# Substitutions in a minibinder against a bacterial nucleotidyl transferase domain protein

The target was a bacterial polymerase nucleotidyl transferase domain-containing protein.

Target sequence: MKLEFNAEAVRQFCRERGVARLELFGSALRDDFRPDSDADLLCTMKPEQECTLLGWVDMQFKLEEIFGRRVDLVSRHGIERSKNRFRRPAILSTAVPIFVADHVDCSAVSDGSNSPVPASQAPN

Starting binder: SLEEELRRKIRQLDEIMIEFDNSPDLSSEEAIALFERFMRIAEDIMRIYRRMGSPSELARRIMYAVRYAYRQMYEVVMPQ

This is the structural model for those sequences.
Amino acid sequence: MKLEFNAEAVRQFCRERGVARLELFGSALRDDFRPDSDADLLCTMKPEQECTLLGWVDMQFKLEEIFGRRVDLVSRHGIERSKNRFRRPAILSTAVPIFVADHVDCSAVSDGSNSPVPASQAPN
Amino acid sequence: SLEEELRRKIRQLDEIMIEFDNSPDLSSEEAIALFERFMRIAEDIMRIYRRMGSPSELARRIMYAVRYAYRQMYEVVMPQ
């Protein structure tokens, strides 16, 4: 089956919480996705957005309300630093964006990347 | 109260996670030292939590947060 979700609710949530990028990974991208499967989400916060550990857990539970299922909310920044040689490429090479914040054009020097700049982000 | 103690402890973990996030090029020794500081506070949190007969929603969320942060640090600190 395919994961269904309210894209407008996701966009509103991401704007309210300062999320720069939210991506699906894991079983939601595979044919073996089940009605009781978790939604695995990879999250990048905007550089200026601070998030406490409790703030991160609150985000996960609110996303569970939006998706109507268990959510595993994972920091993209944390995965990029992972020393697990199987988990890092498995997630990063397969993740599919479901929200990307509007990018303000920096026209003069951009290399075209909209990857977030590392900053004092909430913990992974 | 036990909840006030938990709130102080989770804020100490927040400070550690900020330091961790702002230090992408930690040496192995520095990363291990930071992880050991995290573990001492996490152990205090677990001890307080076990003494609560009926943990509140806040206390349960704090335990979720500790487990999450532990996994995030472990993946970066420990060789795979």

All structures here were computer models, and all binding outcomes were predicted from them rather than measured.

## Step 1: A65R and A69L

The prediction for A65R with A69L was a large setback. Both alanines, on binder helix 3, had rested against target L53, and the variant could not be placed reliably. Larger side chains probably left too little room for that leucine. The starting design remained the running best.

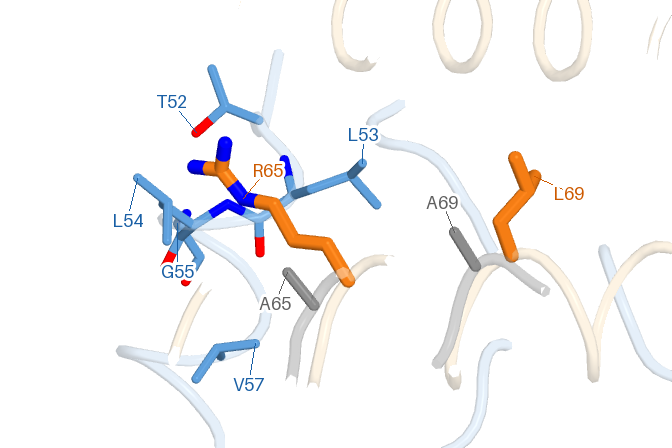
A65R and A69L overlaid on the earlier pose, with old side chains gray, new ones orange and target residues, including L53 and V57, blue. The close-ups each come from a single predicted structure, whose polar contacts are dashed; the description keeps to bonds found in a majority of the models.

## Step 2: D21V, Y64W and A69S

The D21V, Y64W, A69S variant was predicted to be a far weaker binder than the running best. Binder position 21 still only grazed target R81, and tryptophan kept the tyrosine's packing against target V57 and F61. Serine, however, largely lost the alanine's contact with target L53, perhaps because a hydroxyl suited that greasy neighbor poorly.

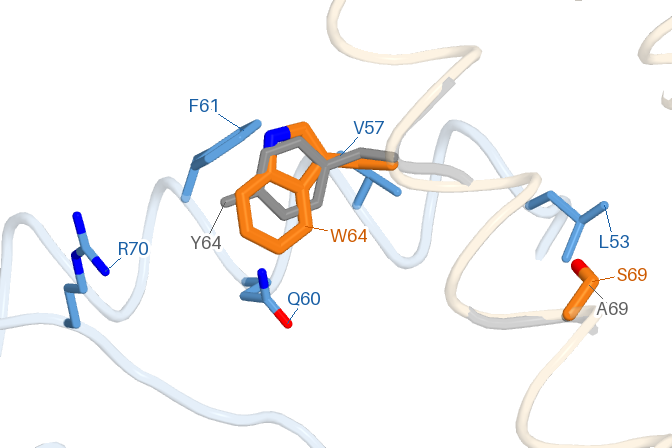
Y64W and A69S beside target L53, V57 and F61.

## Step 3: A65I and E75T

Put simply, A65I with E75T was expected to make the binder stick far less tightly. No dependable pose emerged. E75, late in binder helix 3, had hydrogen-bonded to target S82, paired backbones with target K83 and formed a salt bridge with target R87. Threonine lacked its reach and charge, while isoleucine may have crowded target L53.

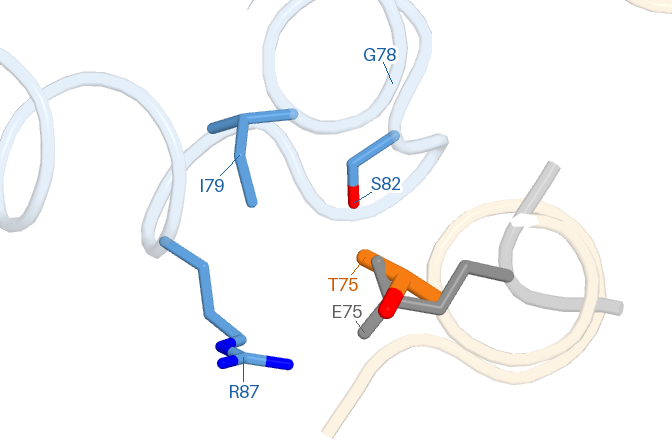
E75T near target I79, S82 and R87.

## Step 4: I10L, Y64M and E75R

Computed binding strength for I10L, Y64M and E75R was far lower than for the running best. The leucine and methionine kept their predecessors' partners, but arginine left target S82, K83 and R87 for a salt bridge with target D72. Binder R61 also lost its bridge to target D58. The new pairing apparently could not offset these losses.

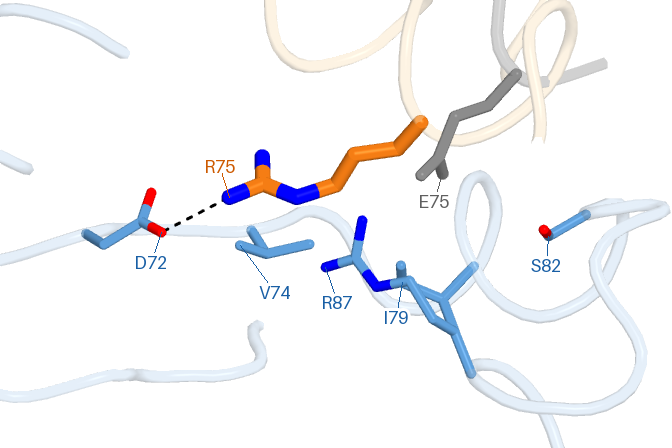
E75R among target D72, S82 and R87.

## Step 5: Q72W and V76F

For Q72W with V76F, the modeled result was a setback. On binder helix 3, tryptophan settled against target G78, and phenylalanine traded target R81 for I79 and S82. The pose shifted, and binder E75 lost its hold on target S82. The bulky rings may have gained contacts at the expense of better ones.

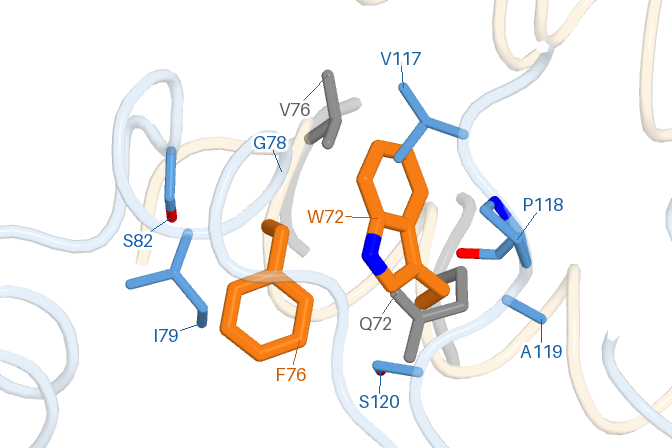
Q72W and V76F near target G78, I79 and S82.

## Step 6: R61G, A65L and Q80D

The R61G, A65L, Q80D variant was a far weaker binder in the prediction, with no convincing placement. Glycine removed a side chain that had lain across target V57 and F61 and paired with target D58. Leucine added bulk beside target L53, and aspartate altered the tail that had touched target K83 and N84. Any could have contributed.

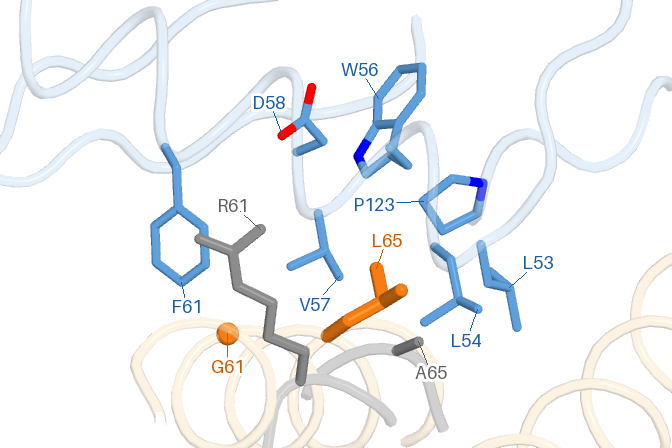
R61G and A65L beside target L53, V57, D58 and F61.

## Step 7: S23T, A65V and E75L

Together, S23T, A65V and E75L greatly loosened the predicted binding. Valine reached target L53, L54 and V57, but binder I10 and I62 each lost packing on that patch, as though wedged away. Threonine lost the binder loop's hydrogen bond to target R81. Leucine met target V74 and made a backbone hydrogen bond with target R87, but could not keep the salt bridge.

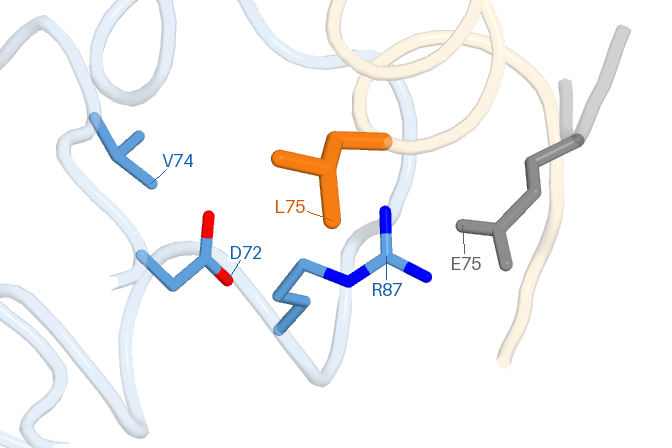
E75L near target D72, V74 and R87, with the old binder overlaid on the new pose.

## Step 8: I62V, M78V and Q80R

Predicted binding strength for I62V, M78V and Q80R seemed level with the running best, and the substitutions were not kept. Binder V62 only brushed target L54, where isoleucine had packed. In the tail, V78 remained marginal, and R80 held target N84 but not K83. Binder Y68 also lost its hydrogen bond to target W56. These lost contacts appeared dispensable.

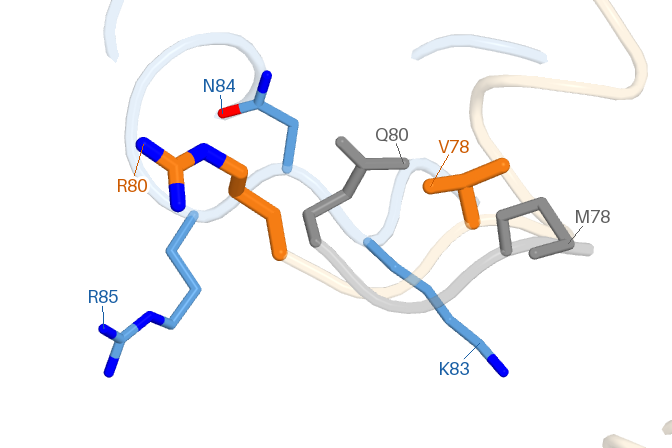
M78V and Q80R beside target K83, N84 and R85.

## Step 9: D14Q, L58R and E75A

The forecast for D14Q, L58R and E75A was a large setback, without a reliable pose. D14, on binder helix 1, had touched target T52 and hydrogen-bonded to the backbone of target L53, near a helix start where a carboxylate would plausibly fit well. This variant removed that charge and binder E75's, while placing arginine near hydrophobic target L54.

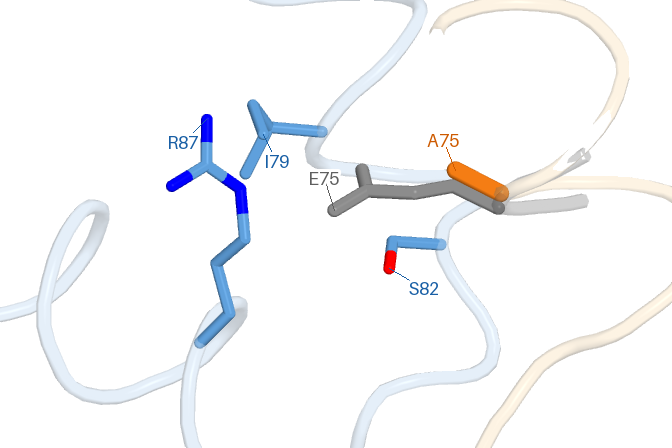
E75A overlaid on the earlier pose, near target I79, S82 and R87.

## Step 10: D21S, Q72E and M78I

The D21S, Q72E, M78I variant was predicted to be a stronger binder and became the running best. All three new side chains made only glancing contacts: serine with target R81 and Q121, glutamate with target S75, G78 and P123, and isoleucine with target K83. Binder P79 replaced Q80 against that lysine. These small changes did not explain the gain.

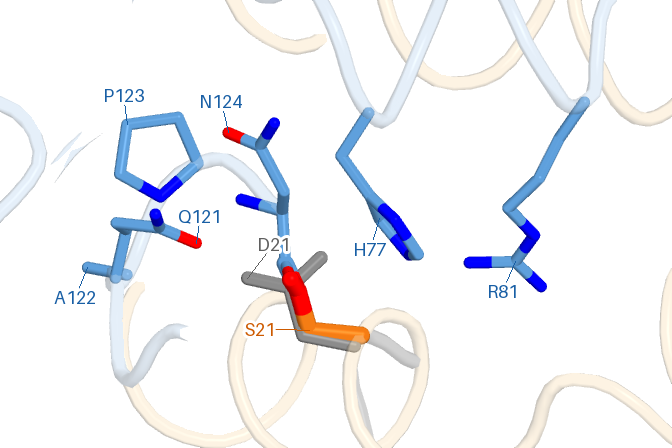
D21S near target H77, R81 and Q121.

## Step 11: I10T, D14N and E72D

In short, I10T, D14N and E72D made the modeled binder stick far less tightly. On binder helix 1, the smaller, polar threonine lost the packing against target L53 and L54, a plausible cause. Asparagine preserved binder D14's contacts, though not its charge, and the shortened side chain at binder position 72 lost even its light touch.

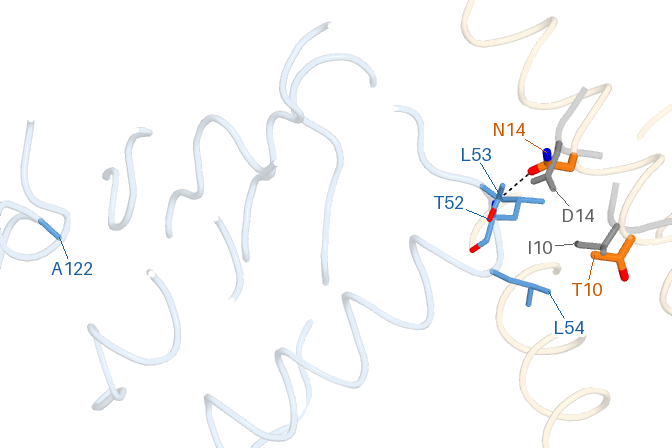
I10T and D14N beside target T52, L53 and L54.

## Step 12: I18R and Y64I

Expected binding strength for I18R with Y64I was higher than for the running best, and both were carried forward. On binder helix 1, arginine formed a salt bridge with target E50 where isoleucine had made no lasting contact. Binder I64 kept the packing against target V57 and F61 but gave up the tyrosine's contacts with target Q60, including a hydrogen bond. The new charge pair, a more compact fit, or both may have helped.

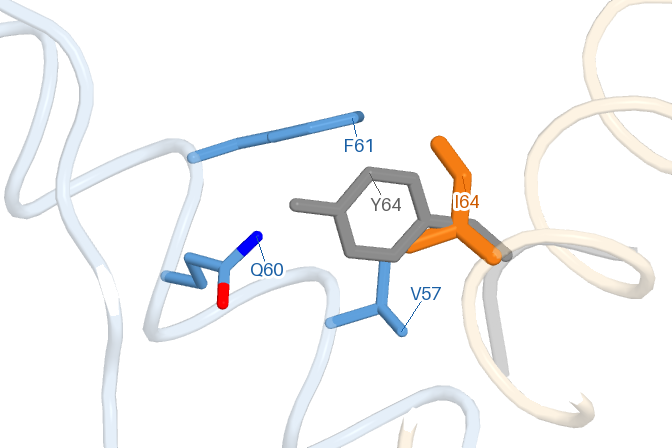
Y64I beside target V57, Q60 and F61.

## Step 13: F20Q and P24D

F20Q with P24D amounted to a neutral change in the prediction and was not kept. Binder Q20 retained the backbone hydrogen bond to target R81 and replaced ring packing with further hydrogen bonding, perhaps an even trade. D24, in the binder's loop, found no lasting partner.

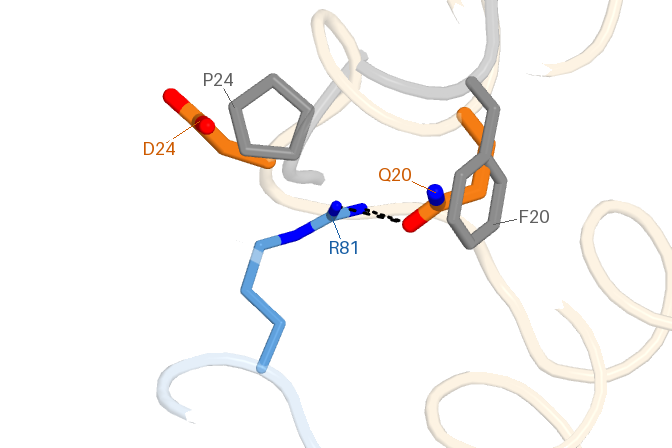
F20Q and P24D near target R81.

## Step 14: L13A, A65Y and E72D

The L13A, A65Y, E72D variant was computed to be a far weaker binder, and its placement was uncertain. Tyrosine put a large ring where alanine had fitted against target L53, which binder L13 had only skimmed. Binder E72 by now hydrogen-bonded to target S75, and aspartate may have been too short to do so.

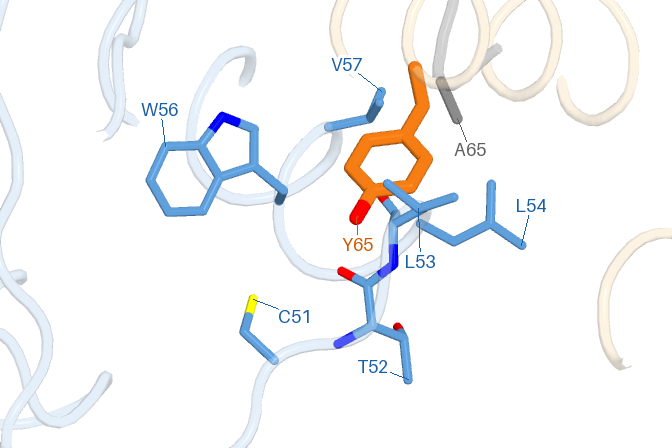
A65Y overlaid on the earlier pose, near target L53, W56 and V57.

## Step 15: R18H and I64L

With R18H and I64L, the binder was predicted to stick about as before, so the running best stood. Leucine covered target V57 and F61 as isoleucine had. Histidine lost the salt bridge to target E50, suggesting that the bridge was not essential, unless leucine compensated.

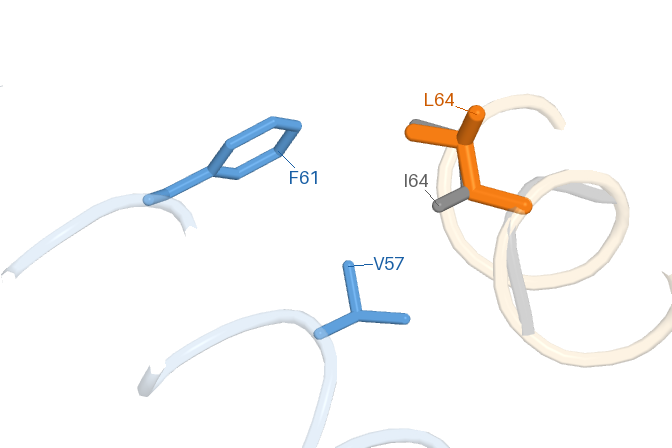
I64L beside target V57 and F61, with the old binder overlaid on the new pose.

## Step 16: D14F, E75R and Q80M

Modeled binding strength for D14F, E75R and Q80M fell far below the running best, with no trustworthy pose. Phenylalanine could not supply the aspartate's hydrogen bond to the target L53 backbone, and arginine brought positive charge toward target R87. Methionine, replacing a tail contact with target N84, seemed a less likely cause.

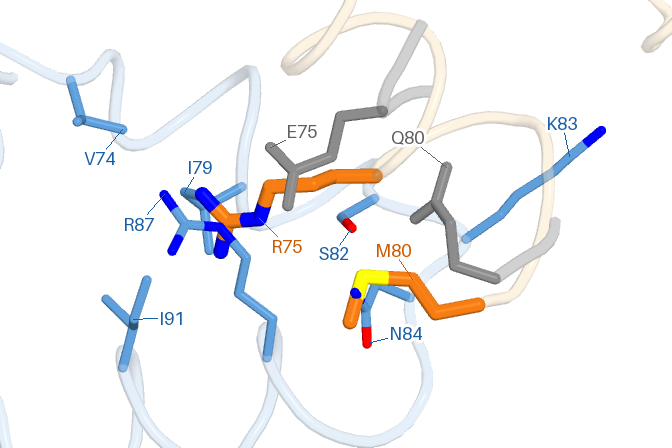
E75R and Q80M overlaid on the earlier pose, near target S82, N84 and R87.

## Step 17: I10V, L13Y and A65Y

The predicted verdict on I10V, L13Y and A65Y was a large setback. Binder V10 still packed against target L53 and L54, and binder Y13 joined it on the former. Binder Y65 contacted target L53, W56 and V57, hydrogen-bonding to that tryptophan and the target L73 backbone. These contacts came in a different pose, suggesting that the original arrangement could not accommodate the rings.

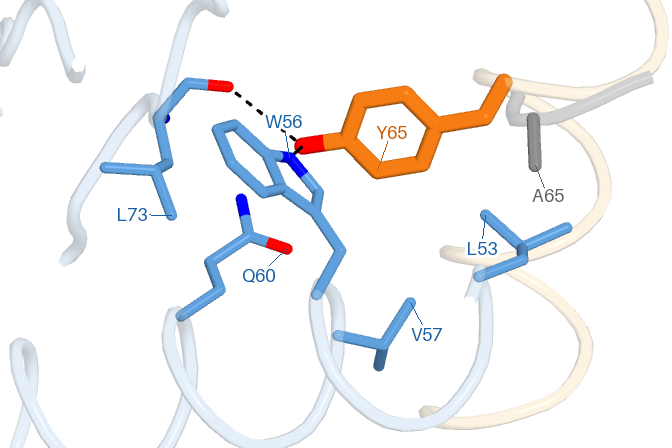
A65Y among target L53, W56, V57 and L73, with the old binder overlaid on the new pose.

## Step 18: M46I, I64K and Y68I

The M46I, I64K, Y68I variant was about equal to the running best in predicted binding and was not kept. Position 46, on binder helix 2, stayed out of the interface. Lysine still packed against target V57 and F61, presumably through its hydrocarbon stem, despite the nearby positive charge of target R70. Binder I68 kept target W56 but lost L53.

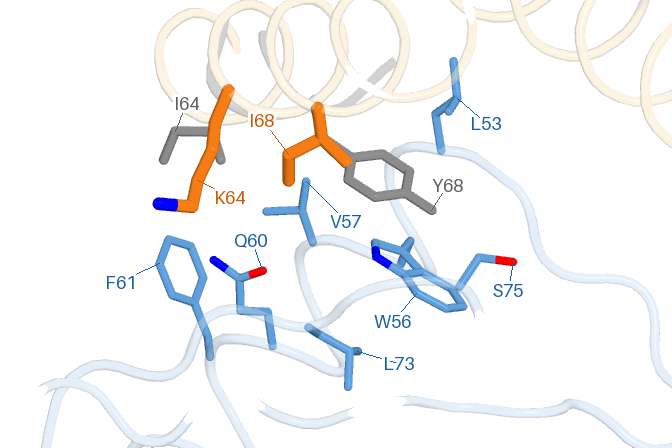
I64K and Y68I near target L53, W56, V57 and F61.

## Step 19: D14K, R61K and E72P

Put simply, D14K, R61K and E72P made the predicted grip far weaker, and no reliable pose was found. Lysine reversed the charge beside the target L53 backbone, while the other lysine kept a positive charge for target D58 but changed its geometry. Proline removed the hydrogen-bonding partner of target S75 and probably distorted binder helix 3.

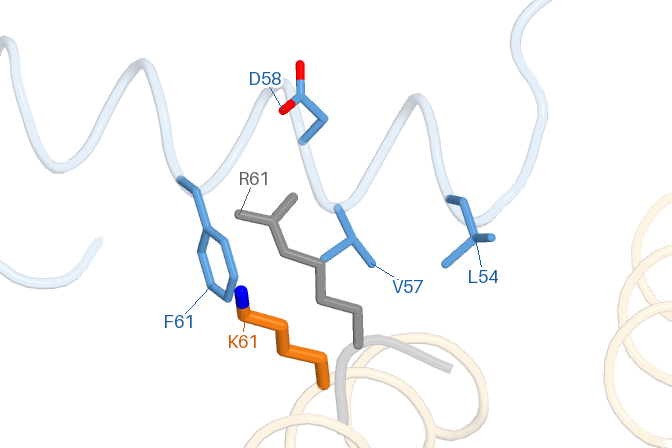
R61K overlaid on the earlier pose, near target V57, D58 and F61.

## The final design

The overall best was the step 12 design, carrying I18R, D21S, Y64I, Q72E and M78I. It was predicted to bind far better than the start, with a confidently modeled interface that also included a salt bridge between binder R71 and target D72.

Final binder: SLEEELRRKIRQLDEIMREFSNSPDLSSEEAIALFERFMRIAEDIMRIYRRMGSPSELARRIMIAVRYAYREMYEVVIPQ

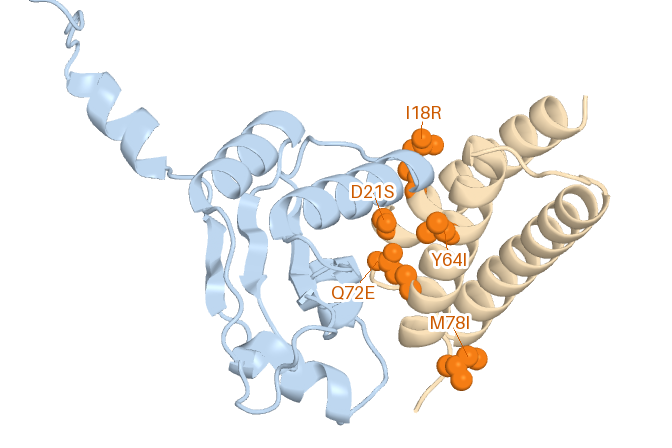
The final complex, with the target pale blue, the binder pale orange and side chains that differ from the start as orange spheres.

## What this target wanted from a binder

Because substitutions always came in groups, the preferences at single positions were inferences.

The predictions favored a close hydrophobic fit around target L53 and L54, supplied by binder I10, M17 and I62 and the small A65 and A69. Every variant that enlarged A65 fared far worse, even when it gained contacts, as did those that changed I10 or A69.

They also favored keeping the binder's charged anchors: D14 at the target L53 backbone, R61 beside target D58, and E75 against target S82, K83 and R87. Glutamate at binder position 72 suited target S75, whereas tryptophan, aspartate and proline there appeared only in setbacks.

Other binder positions allowed more freedom. Isoleucine, leucine or lysine at 64 could cover target V57 and F61, tyrosine or isoleucine at 68 could meet target W56, and phenylalanine or glutamine at 20 could engage target R81. Binder position 18 and the tail also tolerated change. The predictions favored exploring these positions and the lightly contacting rim, while avoiding bulk at binder position 65, polar replacements in the packing around target L53, and loss or reversal of the anchoring charges.